# Reading a minibinder interface on YerC/YecD, variant by variant

The starting design is an 84-residue helical minibinder that rests its second and third helices against a mostly helical surface of its target, the TrpR-like protein YerC/YecD from the Terrabacteria group.

Target sequence (possibly a single domain of the protein): MPYRSKFATKDIEKLFETIIQLDTVGECYRFFEDVCTINEVQDMAQRLKVAHMLQEKHSYQDIVNETKASTATISRVAKSLTYGAEGYHLVFKKMEKLKK

Starting design: SSLEKKIEEVFQQLRDAFEKYEVSEKKQKEYEKELRDMINFHIKLVKKNKDVSKDVREKMLAALFDAAVDIYVEEIKEAKAAAQ

Predicted starting complex, target first:
Amino acid sequence: MPYRSKFATKDIEKLFETIIQLDTVGECYRFFEDVCTINEVQDMAQRLKVAHMLQEKHSYQDIVNETKASTATISRVAKSLTYGAEGYHLVFKKMEKLKK
Amino acid sequence: SSLEKKIEEVFQQLRDAFEKYEVSEKKQKEYEKELRDMINFHIKLVKKNKDVSKDVREKMLAALFDAAVDIYVEEIKEAKAAAQ
């Protein structure tokens, strides 16, 4: 079932069409360094690690110790895992298949 | 208890936002269910710290509950702004 975002625009869809053409981590570094601030990239990486640890049932204190995430970040990621677009679940499922 | 009082406080904050931003009854029920679910999620998350004292657990939960209601209040404000 294709996902239909309520925030979709031609410009946003073009951005995602561009992103899916990136083939390596190095290409991702080059693109996101041009488009984002370093803080924006670091925040995205932190959110991903928090989401992964929440899904693997780590304790609150373990998550804080490993990620240094604020309570605001942990709460927002928890909400996305529970009530979001299932983007974290999608990515984690794909990542598990790649570990074979 | 202190935790029950904190839960009442965050639901009161949510209801105050419902009135201030004129949230429909349907959306009010949806937001209240989501906040309750997030409260329960955070209680389970903190319980995994088995050696945590009652006082430390309640401080952790208070911070997490404040963060949760702030997220919903922010969403309510943004939804009102988008509707204008």

Along binder helix 2, E34 and D37 meet target Y83, while M38 lies against target A78, K79, T82 and Y83. Binder F41 touches target L54 and A78, and H42 hydrogen-bonds to target S75. Farther along, binder L45 and V46 meet target Y60, and K48 reaches the target loop at K57 and S59.

On helix 3, binder M60 and L64 also contact target Y60, A67 sits against target T71, and I71 spans target S75, R76 and K79. Binder E74 and E75 form salt bridges with target R76 and K79, respectively.

All structures and binding outcomes here come from computation, and none has been measured. Each variant is built on, and compared with, the best design so far, called the incumbent.

## 1. What do E34Q, D37N and A68Y do?

Result: Predicted binding is reduced, and the starting design remains the incumbent.

Two binder acids beside target Y83 become neutral amides. Q34 still touches that tyrosine, while N37 keeps its hydrogen bond but loses its packing. The bulky new Y68 leans on target S75, and binder H42 loses its hold on the same serine. Binder F41 also parts from target A78. Crowding around the serine is a possible cause, though the mutations cannot be separated.

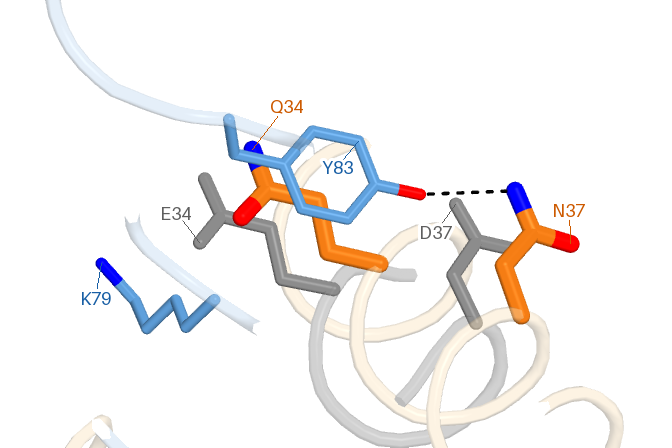
Binder E34Q and D37N near target K79 and Y83, with old side chains in gray, new ones in orange and target residues in blue. Only one of the repeated predictions is pictured each time, with dashes for its possible hydrogen bonds; the description keeps to bonds found in a majority of the models.

## 2. How do R57K, A63D and I71L fare?

Result: The combination is predicted to improve binding, and it becomes the incumbent.

All three sit in helix 3. Binder D63 rests against target T71, which alanine only grazed, and L71 covers target S75, R76 and K79 as isoleucine did, with different branching. Binder position 57 makes no lasting contact in either form. Elsewhere, binder N49 gains a hydrogen bond to target S59. The benefit may be the sum of several adjustments in fit.

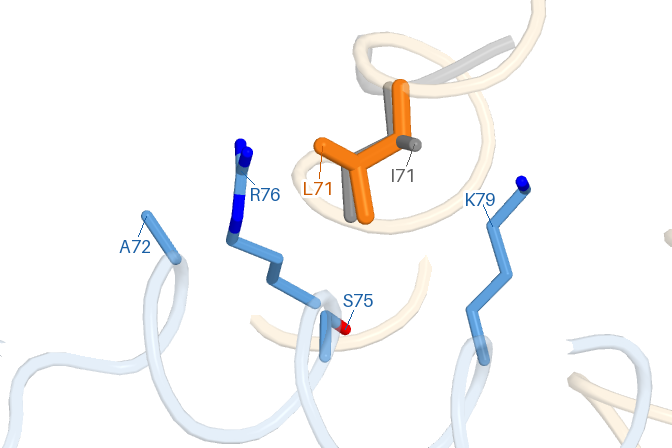
Binder I71L beside target A72, S75, R76 and K79.

## 3. What happens with E34Q, K48N and A68M?

Result: Predicted binding is weaker, so the variant is dropped.

Binder K48 hydrogen-bonds to the backbone of target K57. Asparagine, presumably too short to do so, touches only target S59. The neighbouring binder N49 loses its hydrogen bonds to target S59 and Q61 as well. Since Q34 and M68 make much the same contacts as their predecessors, the loosened grip around the target loop is a plausible explanation.

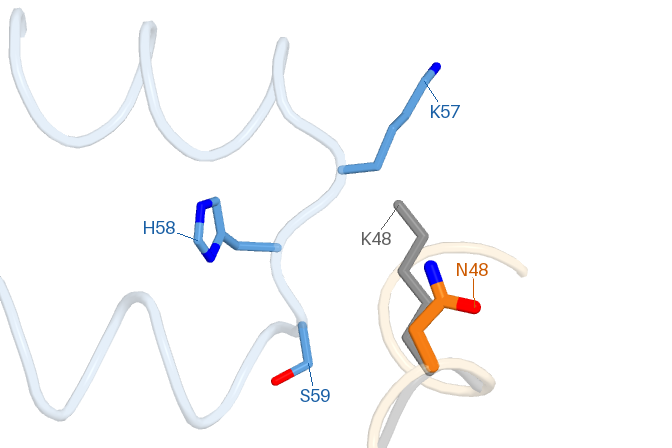
Binder K48N beside target K57, H58 and S59.

## 4. What is the effect of L35F, H42F and N49D?

Result: Predicted binding is improved, and all three mutations carry forward.

Binder F42 gives up histidine's hydrogen bond but lies against both target S75 and A78, small residues that can accommodate a nonpolar ring. In the binder loop, D49 keeps the hydrogen bonds to target S59 and the Q61 backbone and adds packing against Q61. Aspartate is a good acceptor for hydroxyl and backbone NH groups. Binder A67 also regains contact with target T71, while F35 stays out of the interface. No one mutation can take the credit.

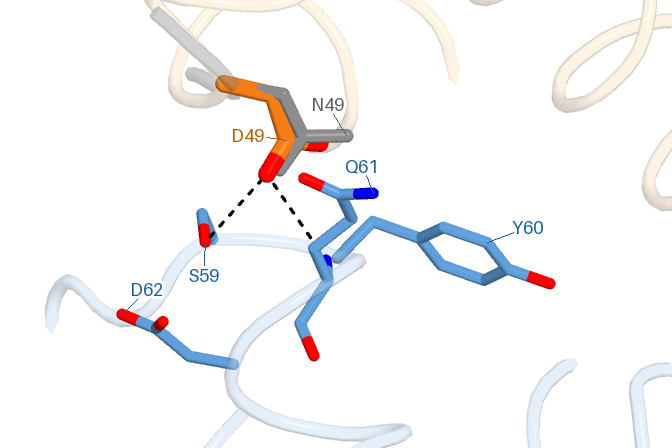
Binder N49D with target S59, Y60, Q61 and D62.

## 5. What follows from E34M, D37Q and L64V?

Result: The set is predicted to be strongly deleterious, and the incumbent stands.

Binder V64 retains leucine's partners, and M34 still touches target Y83. Q37, however, loses both the hydrogen bond and the packing that aspartate made with that tyrosine. Binder M38 shifts from target A78 and T82 toward S75. The contacts suggest trouble at this end of helix 2, although the smaller valine may contribute too.

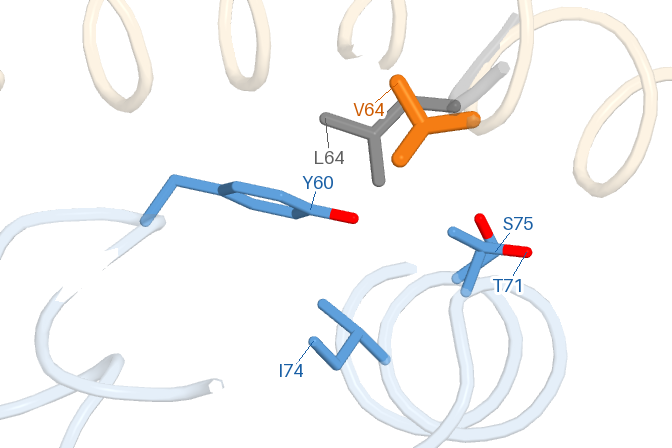
Binder L64V among target Y60, T71, I74 and S75.

## 6. What does L45Y do alone?

Result: Predicted binding is much weaker, so leucine stays.

Binder L45 nestles among target L54, S59 and Y60. Tyrosine keeps those partners, reaches target H58 and I63, and hydrogen-bonds to the H58 backbone. But its neighbours pay: binder F41 loses target L54, V46 loses target Y60, and K48 loses target S59. The ring seems too large for the space, gaining contacts of its own while propping the surrounding helix away.

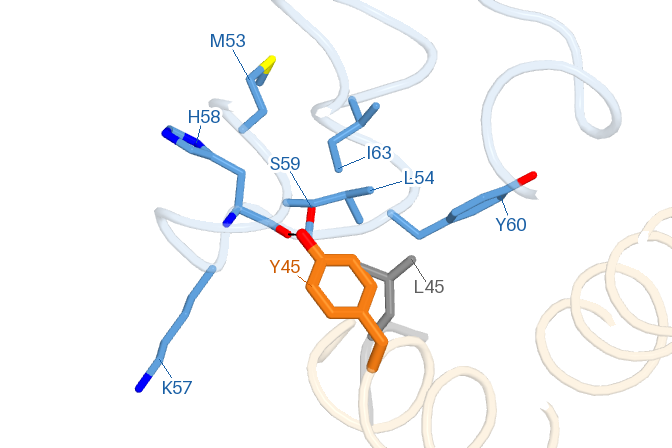
Binder L45Y among target M53, L54, K57, H58, S59, Y60 and I63.

## 7. How does the design respond to E34L, V46I and D49Y?

Result: These mutations are predicted to impair binding severely and are discarded.

Binder L34 and I46 keep the existing contacts at their positions. Y49 lies against target Y60 and Q61 but lacks aspartate's hydrogen bonds. At the other end of the interface, binder D37 lets go of target Y83 and M38 of target T82. The added nonpolar contact apparently cannot make up for these losses.

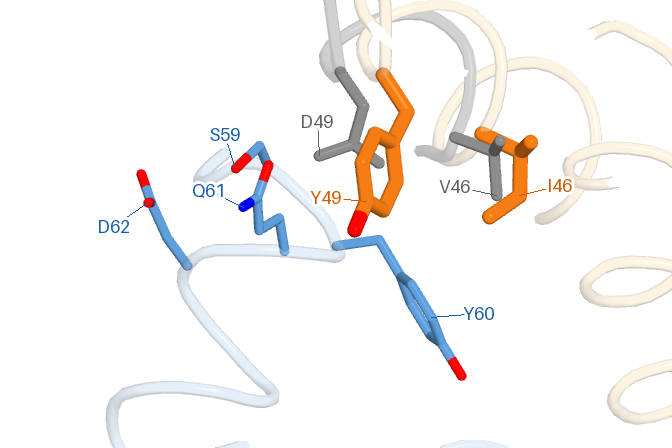
Binder D49Y and V46I near target S59, Y60, Q61 and D62.

## 8. What do E34P, D37E and V46R change?

Result: Predicted binding is greatly reduced, and the incumbent is retained.

Binder E37 has the same charge as aspartate and is only one carbon longer, yet it makes no stable contact with target Y83. P34 still touches that tyrosine, but proline lacks a backbone NH and may distort helix 2. R46 stays against target Y60 while bringing a charge to a largely nonpolar patch. Any of these could contribute.

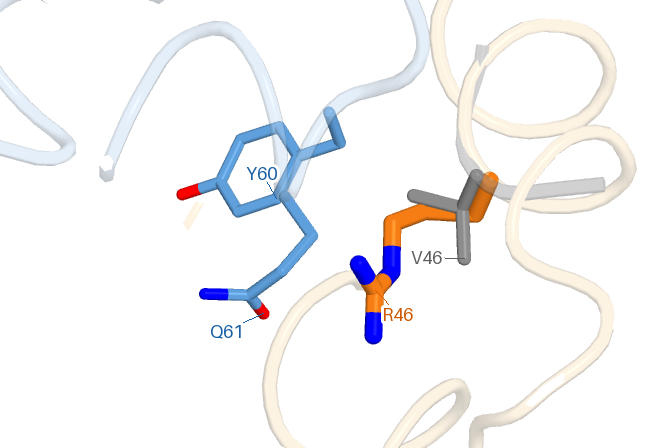
Binder V46R beside target Y60 and Q61.

## 9. What comes of E34Y, F42G and L71M?

Result: The variant is set aside, with far weaker predicted binding.

Glycine removes the binder ring that covered target S75 and A78, and its flexibility tends to destabilize helices. Binder Y34 and M71 preserve their positions' contacts, while M38 loses target T82. The gap at position 42 is the most obvious suspect, though it is not tested alone.

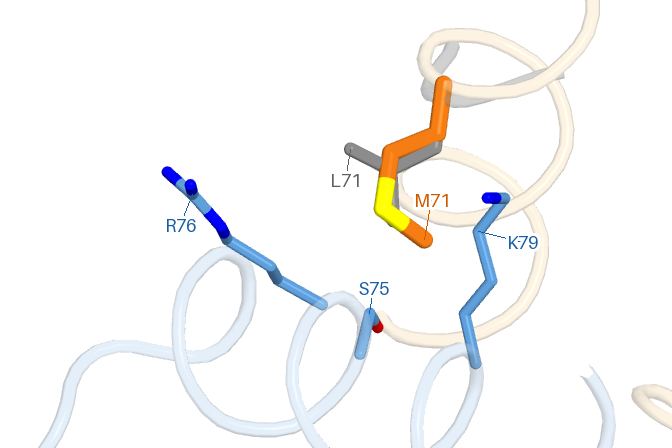
Binder L71M with target S75, R76 and K79.

## 10. How do K48V, D49M and V52T play out?

Result: Together they are predicted to be highly deleterious, and none is kept.

These mutations cluster where binder helix 2 runs into the loop. V48 no longer reaches target K57 or S59, and M49 replaces aspartate's hydrogen bonds with packing against target Y60 and Q61. T52 loses a marginal contact with target Q61. The result fits the idea that this corner depends on polar side chains with the right reach.

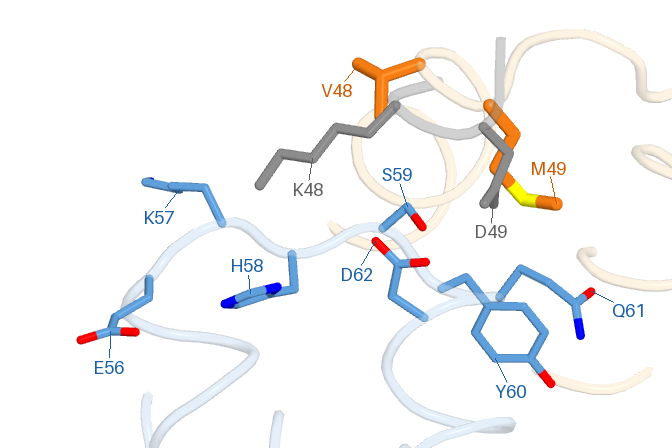
Binder D49M and K48V along the target stretch from E56 to D62.

## 11. What happens with M38V, L71F and Y72E?

Result: Predicted binding is sharply reduced, leaving the incumbent in place.

Binder M38 stretches across target A78, K79 and T82, whereas the short valine reaches only K79. Binder F71 keeps target R76 but loses S75 and K79. E72 does form a salt bridge with target K79, but that attraction appears too small to offset the packing lost around it.

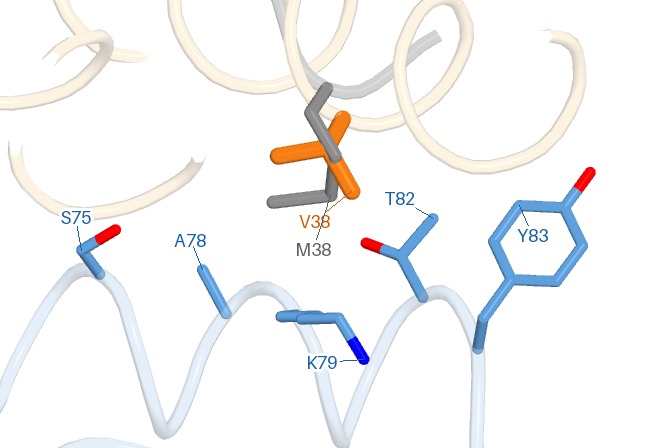
Binder M38V near target S75, A78, K79, T82 and Y83.

## 12. What does A67N do alone?

Result: Predicted binding is essentially unchanged, and alanine stays.

On binder helix 3, asparagine maintains the contact with target T71 and extends to target A72. The extra contact brings no clear benefit, perhaps because partly burying an amide costs about as much as the packing returns.

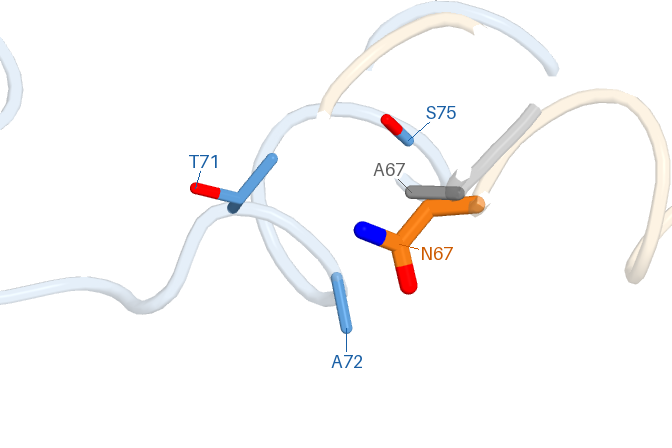
Binder A67N beside target T71, A72 and S75.

## 13. What is the effect of E34L, D49S and L71W?

Result: The trio is predicted to impair binding substantially and is not adopted.

Binder S49 is polar but only brushes target S59, Y60 and Q61, without aspartate's hydrogen bonds. W71 gains a hydrogen bond to the backbone of target A72 while leaving target K79. L34 still touches target Y83, but binder D37 detaches from it, as it did in variant 7, which also carried E34L. With losses this widespread, the cause may well be shared.

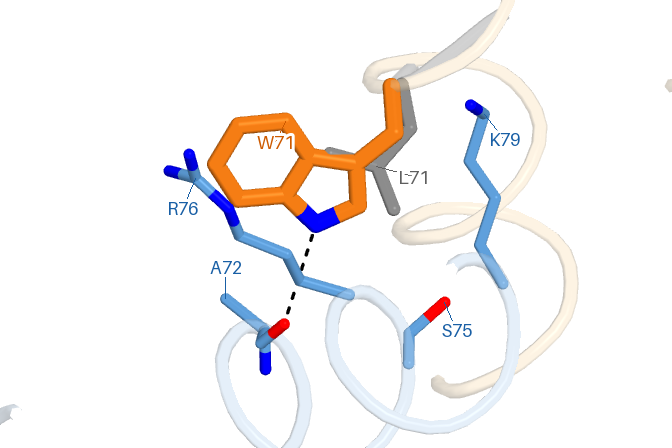
Binder L71W with target A72, S75, R76 and K79.

## 14. How does K33L fare?

Result: The mutation is predicted to be about neutral, so the incumbent keeps lysine.

Binder position 33 lies on helix 2 at the rim of the interface. Lysine and leucine alike only skim target Y83, so a nonpolar side chain probably finds little to bury itself against.

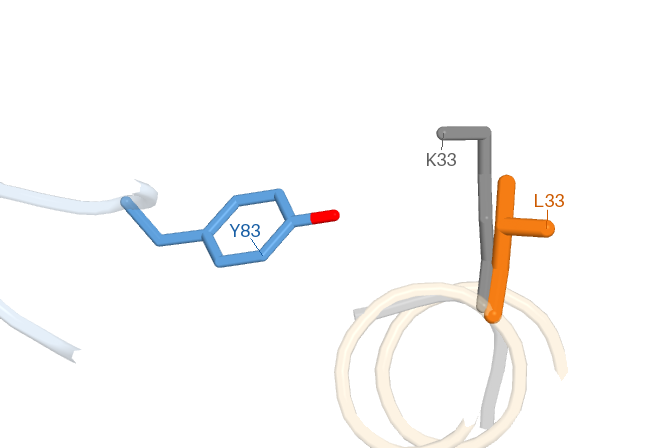
Binder K33L near target Y83.

## 15. How does K33E fare?

Result: Predicted binding is about the same, and the incumbent is unchanged.

Glutamate reverses the charge but makes the same glancing contact with target Y83. Positive, nonpolar and negative side chains all perform similarly, which suggests that this binder position contributes little to recognition.

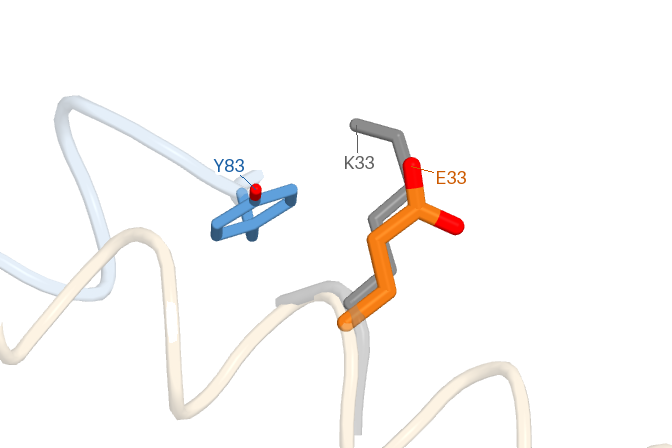
Binder K33E near target Y83.

## 16. What do M38I, L45K and D49E do?

Result: Predicted binding is far weaker, and the variant is dropped.

Binder K45 hydrogen-bonds to the backbone of target H58 but abandons target L54 and Y60, natural partners for leucine. I38 touches target T82 and Y83 while losing A78 and K79. The longer E49 bonds to the backbone of target Y60 and Q61 but misses S59. Binder V46 and K48 lose packing too, so helix 2 probably sits less snugly overall.

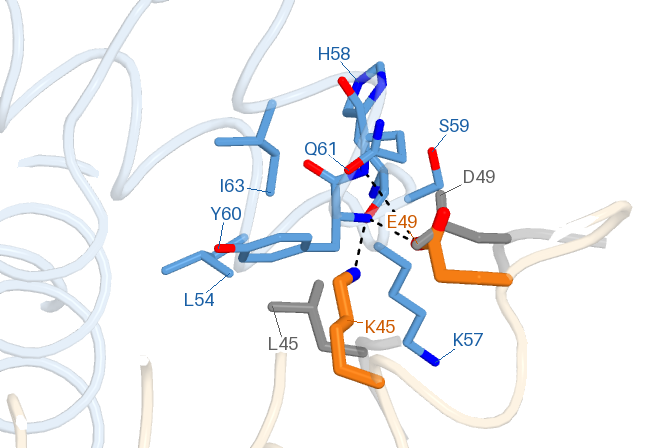
Binder L45K and D49E among target L54, K57, H58, S59, Y60, Q61 and I63.

## 17. What does K48D change?

Result: The mutation is predicted to be deleterious, and lysine is retained.

The long binder lysine lies along target K57 and S59, whereas aspartate makes no persistent contact. Next door, binder D49 still touches target S59 but loses its hydrogen bond there, along with its packing on target Q61. Lost reach would fit asparagine and valine at this position too, and repulsion between adjacent aspartates may add to the cost here.

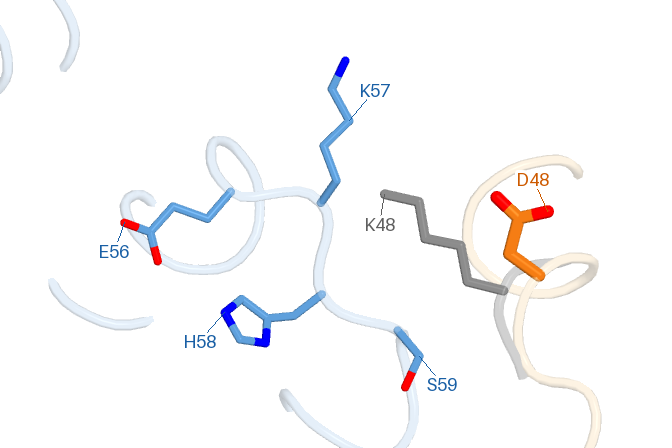
Binder K48D beside target E56, K57, H58 and S59.

## 18. What does A68L change?

Result: Predicted binding is stronger, and this variant becomes the incumbent.

Binder A68 scarcely reaches target S75. Leucine packs against target K79, whose long hydrocarbon stem suits a nonpolar partner, and its own backbone hydrogen-bonds to target S75. As the only mutation, it earns the credit, probably by filling spare room. Size alone may not suffice: neither tyrosine nor methionine made the K79 contact earlier, although both came with other mutations.

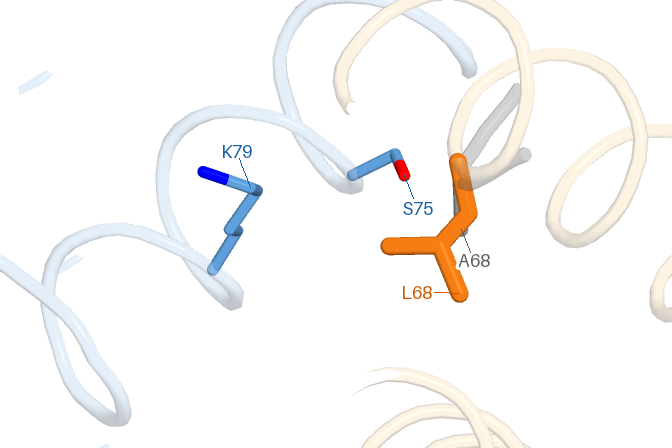
Binder A68L with target S75 and K79.

## 19. What happens with D49Y, D63E and L68M?

Result: Predicted binding is greatly reduced, and the incumbent holds.

Binder Y49 hydrogen-bonds to target Q61, but aspartate's bonds to target S59 and the Q61 backbone are gone. E63 only grazes target T71, and M68 loses target K79, while the backbone hydrogen bond to target S75 returns to binder L64. Each mutated position gives up contact, so all may contribute.

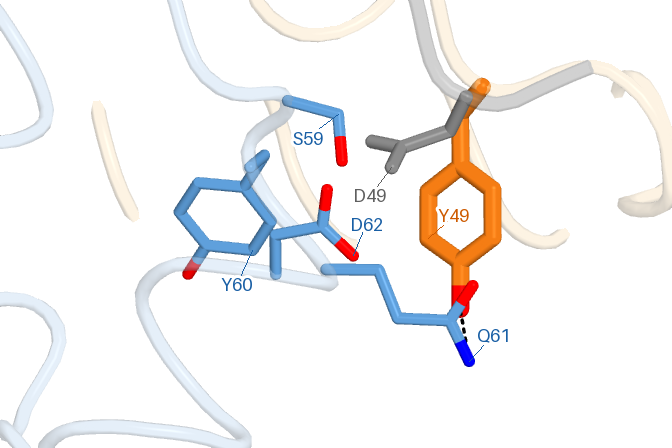
Binder D49Y near target S59, Y60, Q61 and D62.

## The final design

The best design is variant 18, which carries R57K, A63D and I71L from variant 2, L35F, H42F and N49D from variant 4, and its own A68L. Its predicted binding is much stronger than that of the starting design, and its interface is modelled with confidence.

Final sequence: SSLEKKIEEVFQQLRDAFEKYEVSEKKQKEYEKEFRDMINFFIKLVKKDKDVSKDVKEKMLADLFDALVDLYVEEIKEAKAAAQ

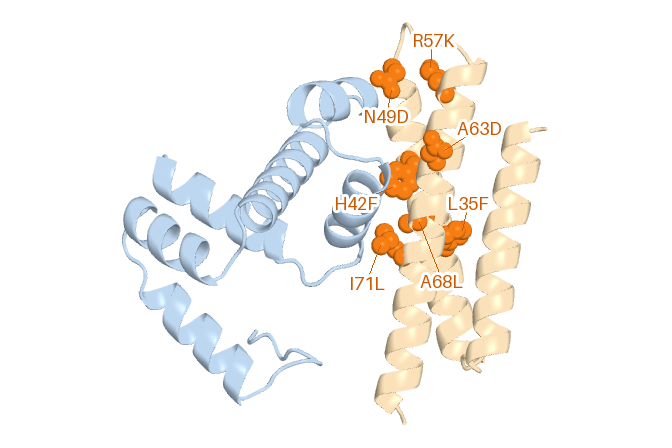
The whole final complex, with the target in pale blue, the binder in pale orange and side chains that differ from the start as orange spheres.

## What this target wants from a binder

The predictions favor a nonpolar centre made of closely fitting side chains. On binder helix 2, that means a long, flexible M38 across target A78, K79 and T82, aromatic rings at 41 and 42 over target L54, S75 and A78, and leucine at 45 against target L54 and Y60. On helix 3, leucines at 64, 68 and 71 cover the surface between target Y60 and K79. The evidence is most direct at binder positions 45 and 68, which were mutated alone.

Around that centre, the favored designs have polar side chains of particular lengths. Binder D37 hydrogen-bonds to target Y83, K48 reaches the target loop, and D49 bonds to target S59 and the Q61 backbone. Binder D63 meets target T71, and E75, never varied, pairs with target K79. Every variant that replaces D37 or D49 has weaker predicted binding, though each includes other mutations. Binder position 33 tolerates both replacements tried, and position 67 accepts asparagine.

The predictions disfavor tyrosine at binder position 45 and aspartate at 48. With less certainty, they also disfavor lysine at 45, glycine at 42, valine or isoleucine at 38, and aromatic rings at 49 or 71. Above all, they favor side chains that add contact while leaving their neighbours seated on the target.